The starting design is a 117-residue nanobody modelled against EcaC from Kibdelosporangium sp. MJ126-NF4.

Target sequence: MGMAARPIMQQPVDEKDHQRVREIVAEMDAALADLDATRFDARFTADAVFTTPAGQRFVGWEDITAYHQQALAAAPDGYRSHYTIDRLAFPTTDVAVVWVRQQVSLAEGTFSNVGTWVLIKKENTWWIHTIQNTGVK

Starting nanobody: QVQLVESGGGLVQSGDSLRLSCTASGRSIRTLALGWYRQAPGKRRELVADINSEGRIRYADSVKGRFTISRDNTKDTVYLQMNSLKPEDTAVYYCNAYSFRTYDQYWGKGTQVTVSS

Backbone model:
């Protein structure tokens, strides 16, 4: 008995959707590089959930952006961040899951975090519903 | 890991001054962003002032020119000098620390400041 009974969820996806999701990650990467919380939070749904690498959970766009506005305004000059995409999958045509790696530089050294981002397409627009981050030891 | 203990709150009259102190234990504050927040009854907690690890300072518009934040890394302490106090400054004042290395956020238990007319 093989594993043929387990479904493969990856769907054929319109190239425009694939490209748009990658563009959203790139837009957020550029916003964070500029320490611009307004642009960073532009694609969250109103009921989005954001969990930091420290395990603090923010529910709803208003709380997410309040946190990012405060934190990024206090960032030291040497703080740098860069996102790369480790993997992107479409379990349904309207759901994208992105596995993102964040490399962070500070005066005292570099480190990384990994994240799982869940995006949902609604009315031909892709939105970020969930970001769960985990610190890498 | 990090404990923050505020002191210096109390009951004062309009126009008086108070100085709040917040001392950290468990690690050095050298690489932390530090701040003071306040929460009045029925209101959301709001930023009063912060100072990052490099000495860059921000103030809420409502306290500019009256309050001064400072840090002493050798004593692991952050201060808030509050001058020309007004009844609308009445709140519980909380010390906050934030690490850009770990993304940890630490809060003190708060100290009450009450400004009577």
């Amino acid at each position: 008995m093989g594993m043929a009974a387990r479904p493969i969820m990856q769907q054929p996806v319109d190239e425009k959707d694939h490209q748009r999701v990658r563009e959203i990650v790139a837009e957020m990467d550029a916003a964070l590089a500029d320490l611009d919380a307004t642009r960073f939070d532009a694609r969250f749904t109103a009921d989005a959930v954001f969990t930091t690498p420290a395990g603090q959970r923010f529910v709803g766009w208003e709380d997410i952006t309040a946190y990012h506005q405060q934190a990024l305004a206090a960032a030291p000059d040497g703080y740098r961040s860069h996102y790369t995409i480790d993997r992107l999958a479409f379990p349904t045509t309207d759901v994208a899951v992105v596995w993102v790696r964040q490399q962070v530089s500070l005066a005292e050294g570099t480190f990384s975090n990994v994240g799982t981002w869940v995006l949902i397409k609604k009315e031909n627009t892709w939105w970020i519903h969930t970001i769960q981050n985990t610190g890498v030891k | 890991q990090v404990q923050l203990v505020e002191s210096g709150g109390g009951l004062v009259q309009s126009g008086d001054s108070l100085r709040l102190s917040c001392t950290a234990s468990g690690r050095s504050i050298r690489t932390l962003a530090l701040g003071w927040y306040r929460q009045a009854p029925g209101k959301r907690r709001e930023l009063v002032a912060d100072i990052n690890s490099e000495g860059r300072i921000r103030y809420a518009d409502s306290v500019k020119g009256r309050f001064t934040i400072s840090r002493d890394n050798t004593k692991d302490t952050v201060y808030l000098q509050m001058n020309s106090l007004k009844p609308e400054d009445t709140a519980v004042y909380y010390c906050n620390a934030y690490s850009f290395r770990t993304y940890d956020q630490y809060w003190g238990k708060g100290t009450q400041v009450t400004v009577s007319s």

All structures and binding outcomes here are computed, and none has been measured. Numbering is sequential along each chain, and residues are the binder's unless assigned to the target.

CDR3 does most of the packing: Y98 lies against target Y67 and A71, F100 covers a hydrophobic patch around target A75 and Y79, and R101 and Y103 meet target F111. In CDR2, N52, E54 and R56 hydrogen-bond to the target backbone between A73 and D77. Framework R44 forms a salt bridge with target D63.

## Trial 1: F100I and R101M

Against the target, the F100I/R101M variant is predicted to perform far worse than the starting design. The smaller, β-branched isoleucine loses the ring's contacts with target A74 and A75, while methionine keeps target L106 and F111 and adds V104. Poorer coverage of the patch may contribute, but neither replacement is tested alone.

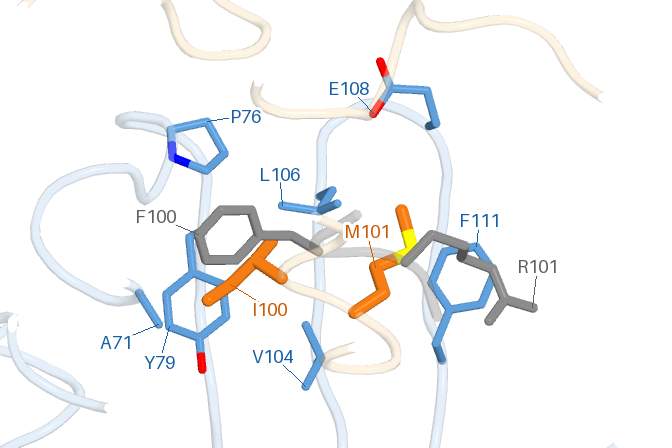
F100I and R101M near target Y79, L106 and F111, with old side chains gray, new ones orange and target residues blue. In every panel, a dashed line is a polar contact in that particular model; the discussion ignores those that don't recur across predictions.

## Trial 2: R56L and D104I

In the R56L/D104I variant, the modelled interaction is weakened. Leucine cannot reproduce arginine's salt bridge to target D77 or its hydrogen bonds to the target backbone at A73 and A75. Position 104 only grazes target A54 either way, so those lost polar bonds are the likelier cause.

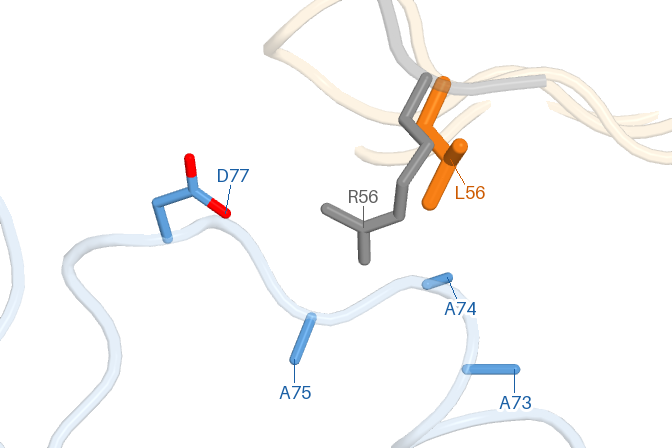
R56L near target A73, A75 and D77.

## Trial 3: S53M and R58Y

I'd call S53M with R58Y neutral for predicted binding. Methionine settles against target P76, which serine scarcely reaches, while tyrosine gives up arginine's packing against target A73. The changes may cancel, or both may matter little. The starting design is retained.

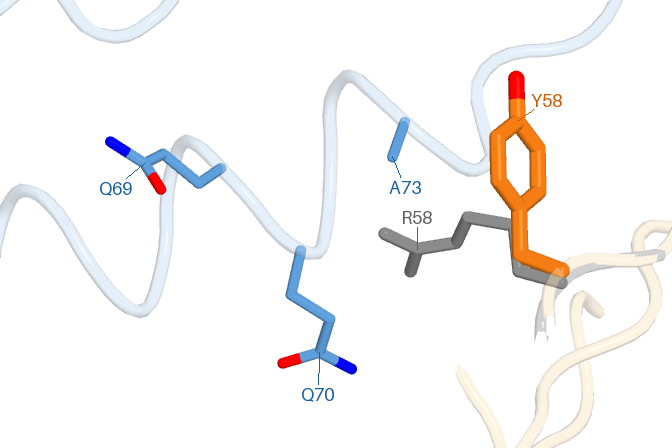
R58Y near target Q69, Q70 and A73.

## Trial 4: S53E and R101Y

Following S53E and R101Y, the complex is predicted to be less stable. Glutamate rests against target P76 and tyrosine adds contact with target E108, but R56 loses its salt bridge to target D77. An extra negative charge near that pair may disturb it, outweighing the added packing.

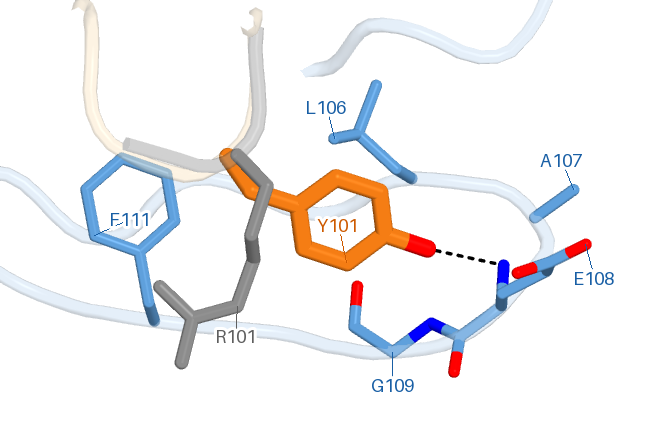
R101Y near target L106, E108 and F111.

## Trial 5: S53D and R101P

Here S53D and R101P are examined, and computed binding is greatly diminished. Previously S53 brushed target P76 and R101 lay against target L106 and F111. The variant cannot be placed reliably, so contacts cannot tell us which replacement is responsible.

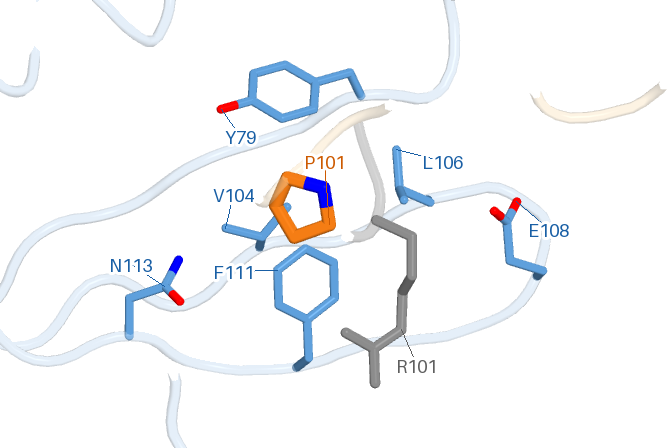
R101P near target L106 and F111, with the variant laid onto the earlier design's pose.

## Trial 6: S53M and D104L

The S53M/D104L variant is expected to perform on par with the best design so far, still the starting one. Glancing contacts become packing, M53 against target P76 and L104 against target A54. Extra hydrophobic contact at these margins apparently buys little, and neither replacement is kept.

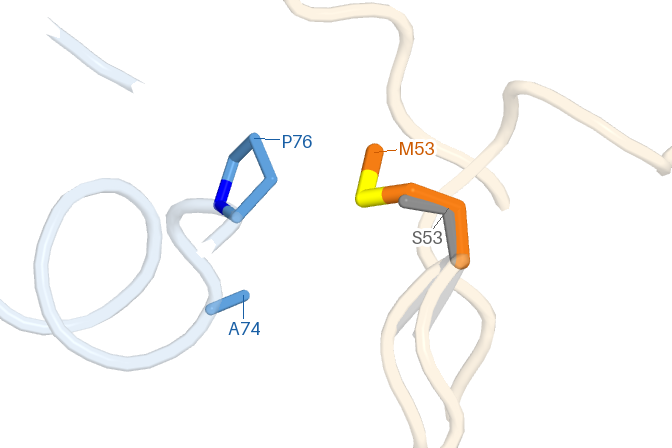
S53M near target A74 and P76.

## Trial 7: N52I and R56W

In the N52I/R56W variant, the predicted interaction is greatly weakened. Both original side chains hydrogen-bond to the backbone of target A75, and R56 also pairs with target D77. Hydrophobic replacements probably suit these polar partners poorly, though no dependable pose emerges to show it.

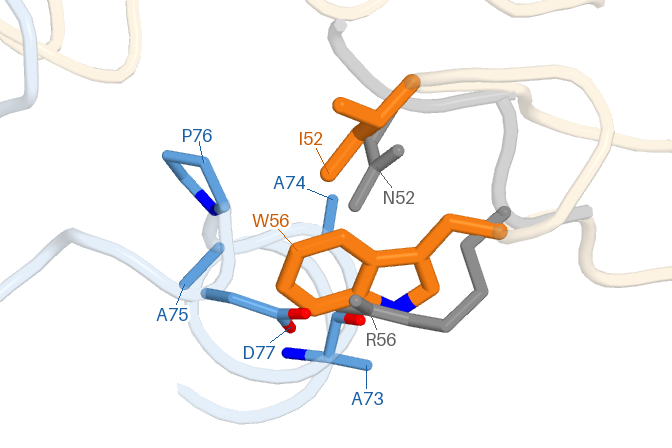
N52I and R56W near target A75 and D77, overlaid on the earlier design's pose.

## Trial 8: T31G and R101P

I'd call T31G with R101P a winner for predicted binding. In CDR1, glycine drops threonine's faint contact with target E108, while proline in CDR3 keeps target L106 but leaves F111. Elsewhere, A33 and Y98 gain packing against target A74, as Y37 loses target Q70 and F100 loses target A71.

Glycine frees a backbone and proline restricts it, so the loops may settle differently. Set beside trial 5, this shows that the result with R101P depends on its accompanying replacement. Both replacements are carried forward.

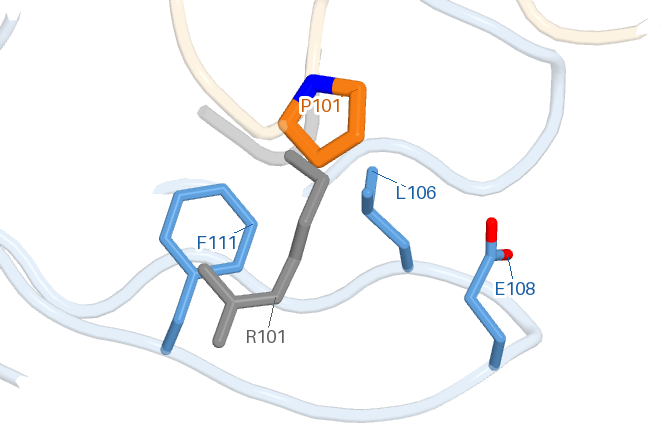
R101P near target L106, E108 and F111.

## Trial 9: F100L and P101R

Following F100L and P101R, the modelled complex is more stable than with the best design so far. Leucine keeps target A75 and Y79 and picks up A71, while giving up A74, P76 and L106. The restored arginine meets target L106, as proline did. Y103 gains packing against target N113, and Q105 loses its hydrogen bond to target Q56.

Fit may matter more than coverage at position 100, since leucine branches farther from the backbone than trial 1's isoleucine, but its effect is not isolated. This design, carrying T31G and F100L relative to the start, goes forward.

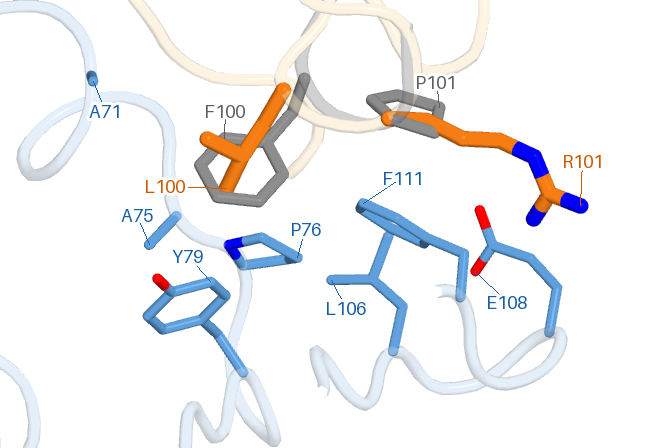
F100L and P101R near target A71, A75, Y79 and L106.

## Trial 10: E54V and R101V

Here E54V and R101V are examined, and predicted binding falls sharply. V101 adds target F111, but V54 loses glutamate's packing against target P76 and D77 and its hydrogen bond to the latter's backbone. R56 also loses its bond to target A75. E54 may therefore be useful despite sitting near a like charge.

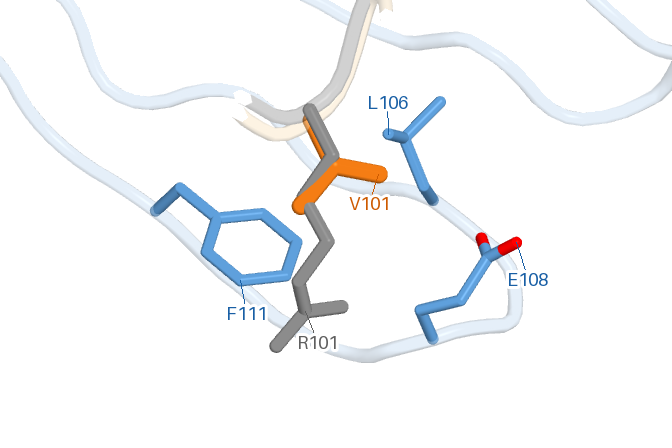
R101V near target L106, E108 and F111.

## Trial 11: N52Y and R56H

The N52Y/R56H variant is predicted to perform far worse than the best design so far. Its placement is uncertain, so we can only reason from the old contacts. Tyrosine may be too bulky where N52 meets target A74 and A75, and histidine, shorter and mostly uncharged, is unlikely to replace arginine's salt bridge to target D77.

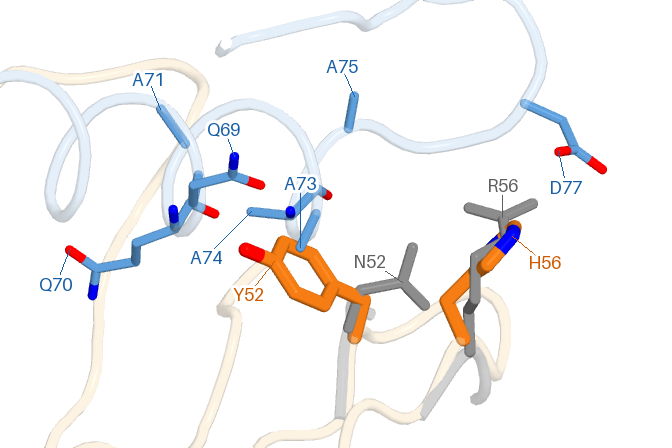
N52Y and R56H near target A74, A75 and D77, overlaid on the earlier design's pose.

## Trial 12: R58H and L100F

In the R58H/L100F variant, the computed interaction is much weaker. Histidine only skims target A73, where arginine packed. Phenylalanine touches more of the patch than leucine, and Y37 regains target Q70, yet A33 and Y98 lose target A74. The larger ring may hold them off that helix, although R58H could also account for the result.

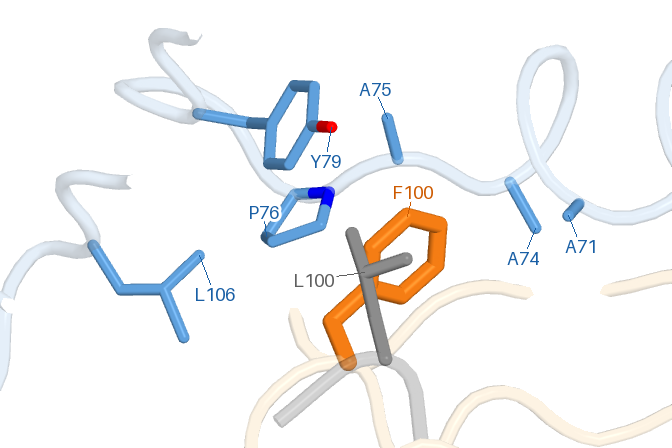
L100F near target A71, A74, P76 and Y79.

## Trial 13: Y103Q and Q105F

I'd call Y103Q with Q105F a heavy loser for predicted binding. Glutamine keeps target P53 and hydrogen-bonds to target Q102, but loses tyrosine's contacts with target F111 and N113. F105 trades a hydrogen bond to target Q70 for packing against target Y67. The new ring apparently cannot make up for these losses.

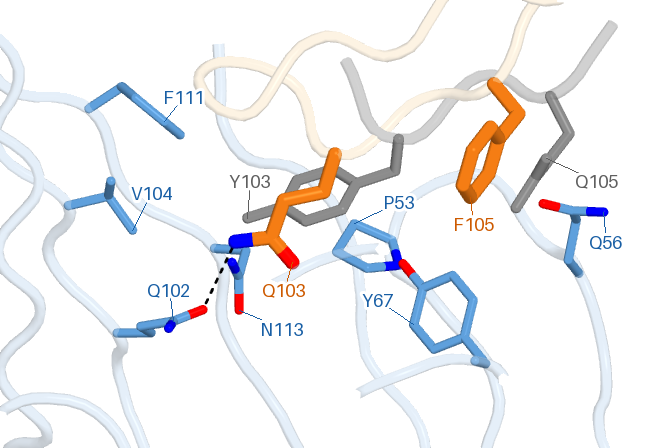
Y103Q and Q105F near target P53, Y67, F111 and N113.

## Trial 14: Y98L and Y103R

Following Y98L and Y103R, the complex is expected to be far less stable. Leucine retains much of the helix packing but loses target A74 and the hydrogen bond to target Y67. R103 hydrogen-bonds to target Q102 and, through its backbone, to target Y67, yet abandons target P53, F111 and N113. Tyrosine's combination of ring and hydroxyl plausibly matters at one or both sites.

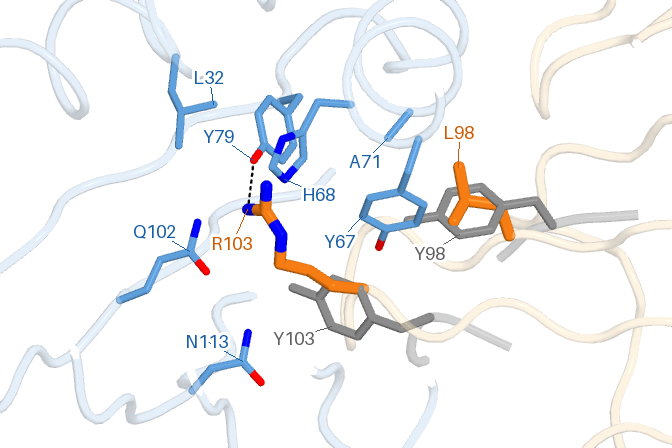
Y98L and Y103R near target Y67, A71, Q102 and N113.

## Trial 15: N52F and R58Y

Here N52F and R58Y are examined, and modelled binding is greatly diminished. No trustworthy pose results. Phenylalanine cannot supply asparagine's hydrogen bond to target A75, and may crowd target A74. Losing arginine's contact with target A73 could contribute too.

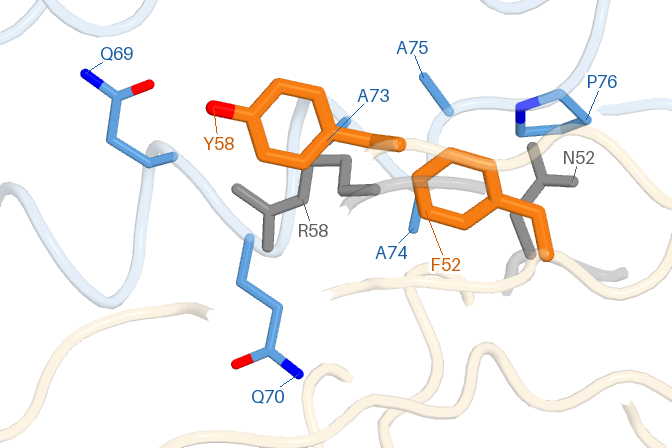
N52F and R58Y near target A73, A74 and A75, overlaid on the earlier design's pose.

## Trial 16: R58Y and N96S

The R58Y/N96S variant is predicted to perform far worse than the best design so far. Beforehand, R58 rests against target A73 and N96 hydrogen-bonds to target Q70; the new contacts cannot be assigned with confidence. Serine may be too short for that bond. R58Y was tolerated in trial 3, but in a different background, so either replacement could be responsible.

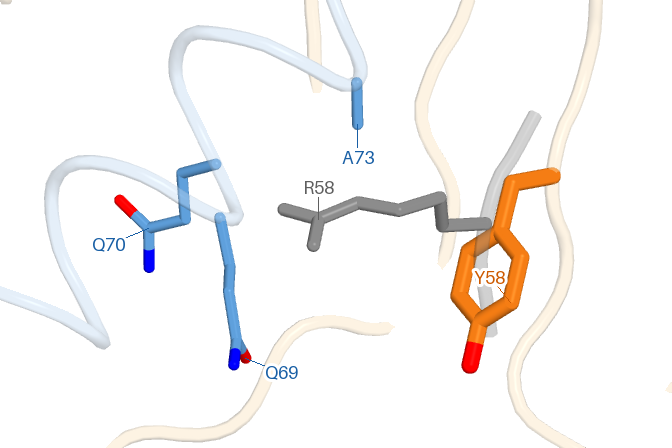
R58Y near target Q69, Q70 and A73.

## The final design

The overall best is the design from trial 9. It differs from the start only by T31G and F100L, has a confidently modelled interface, and is predicted to bind far better.

Final sequence: QVQLVESGGGLVQSGDSLRLSCTASGRSIRGLALGWYRQAPGKRRELVADINSEGRIRYADSVKGRFTISRDNTKDTVYLQMNSLKPEDTAVYYCNAYSLRTYDQYWGKGTQVTVSS

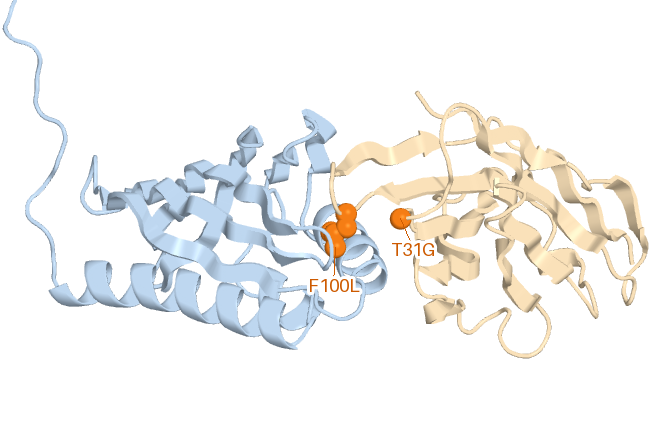
The whole final complex, target pale blue and binder pale orange, with side chains that differ from the start as orange spheres.

The predictions favor a binder seated closely against target A71 to A75, with leucine at 100 in combination with glycine at 31. They favor tyrosines that both pack and hydrogen-bond, Y98 at target Y67 and Y103 at target N113. Around these, arginines at 58 and 101 rest on target A73 and L106, and amides at 96 and 105 bond to target Q70.

In CDR2, they favor polar side chains that hold the target backbone: a compact asparagine at 52, glutamate at 54, and arginine at 56, which also pairs with target D77. Because replacements came in pairs, these individual preferences remain inferences. The predictions argue against exchanging this polar network for hydrophobic or aromatic residues, removing the tyrosines at 98 and 103, or assuming that more packing alone improves a design.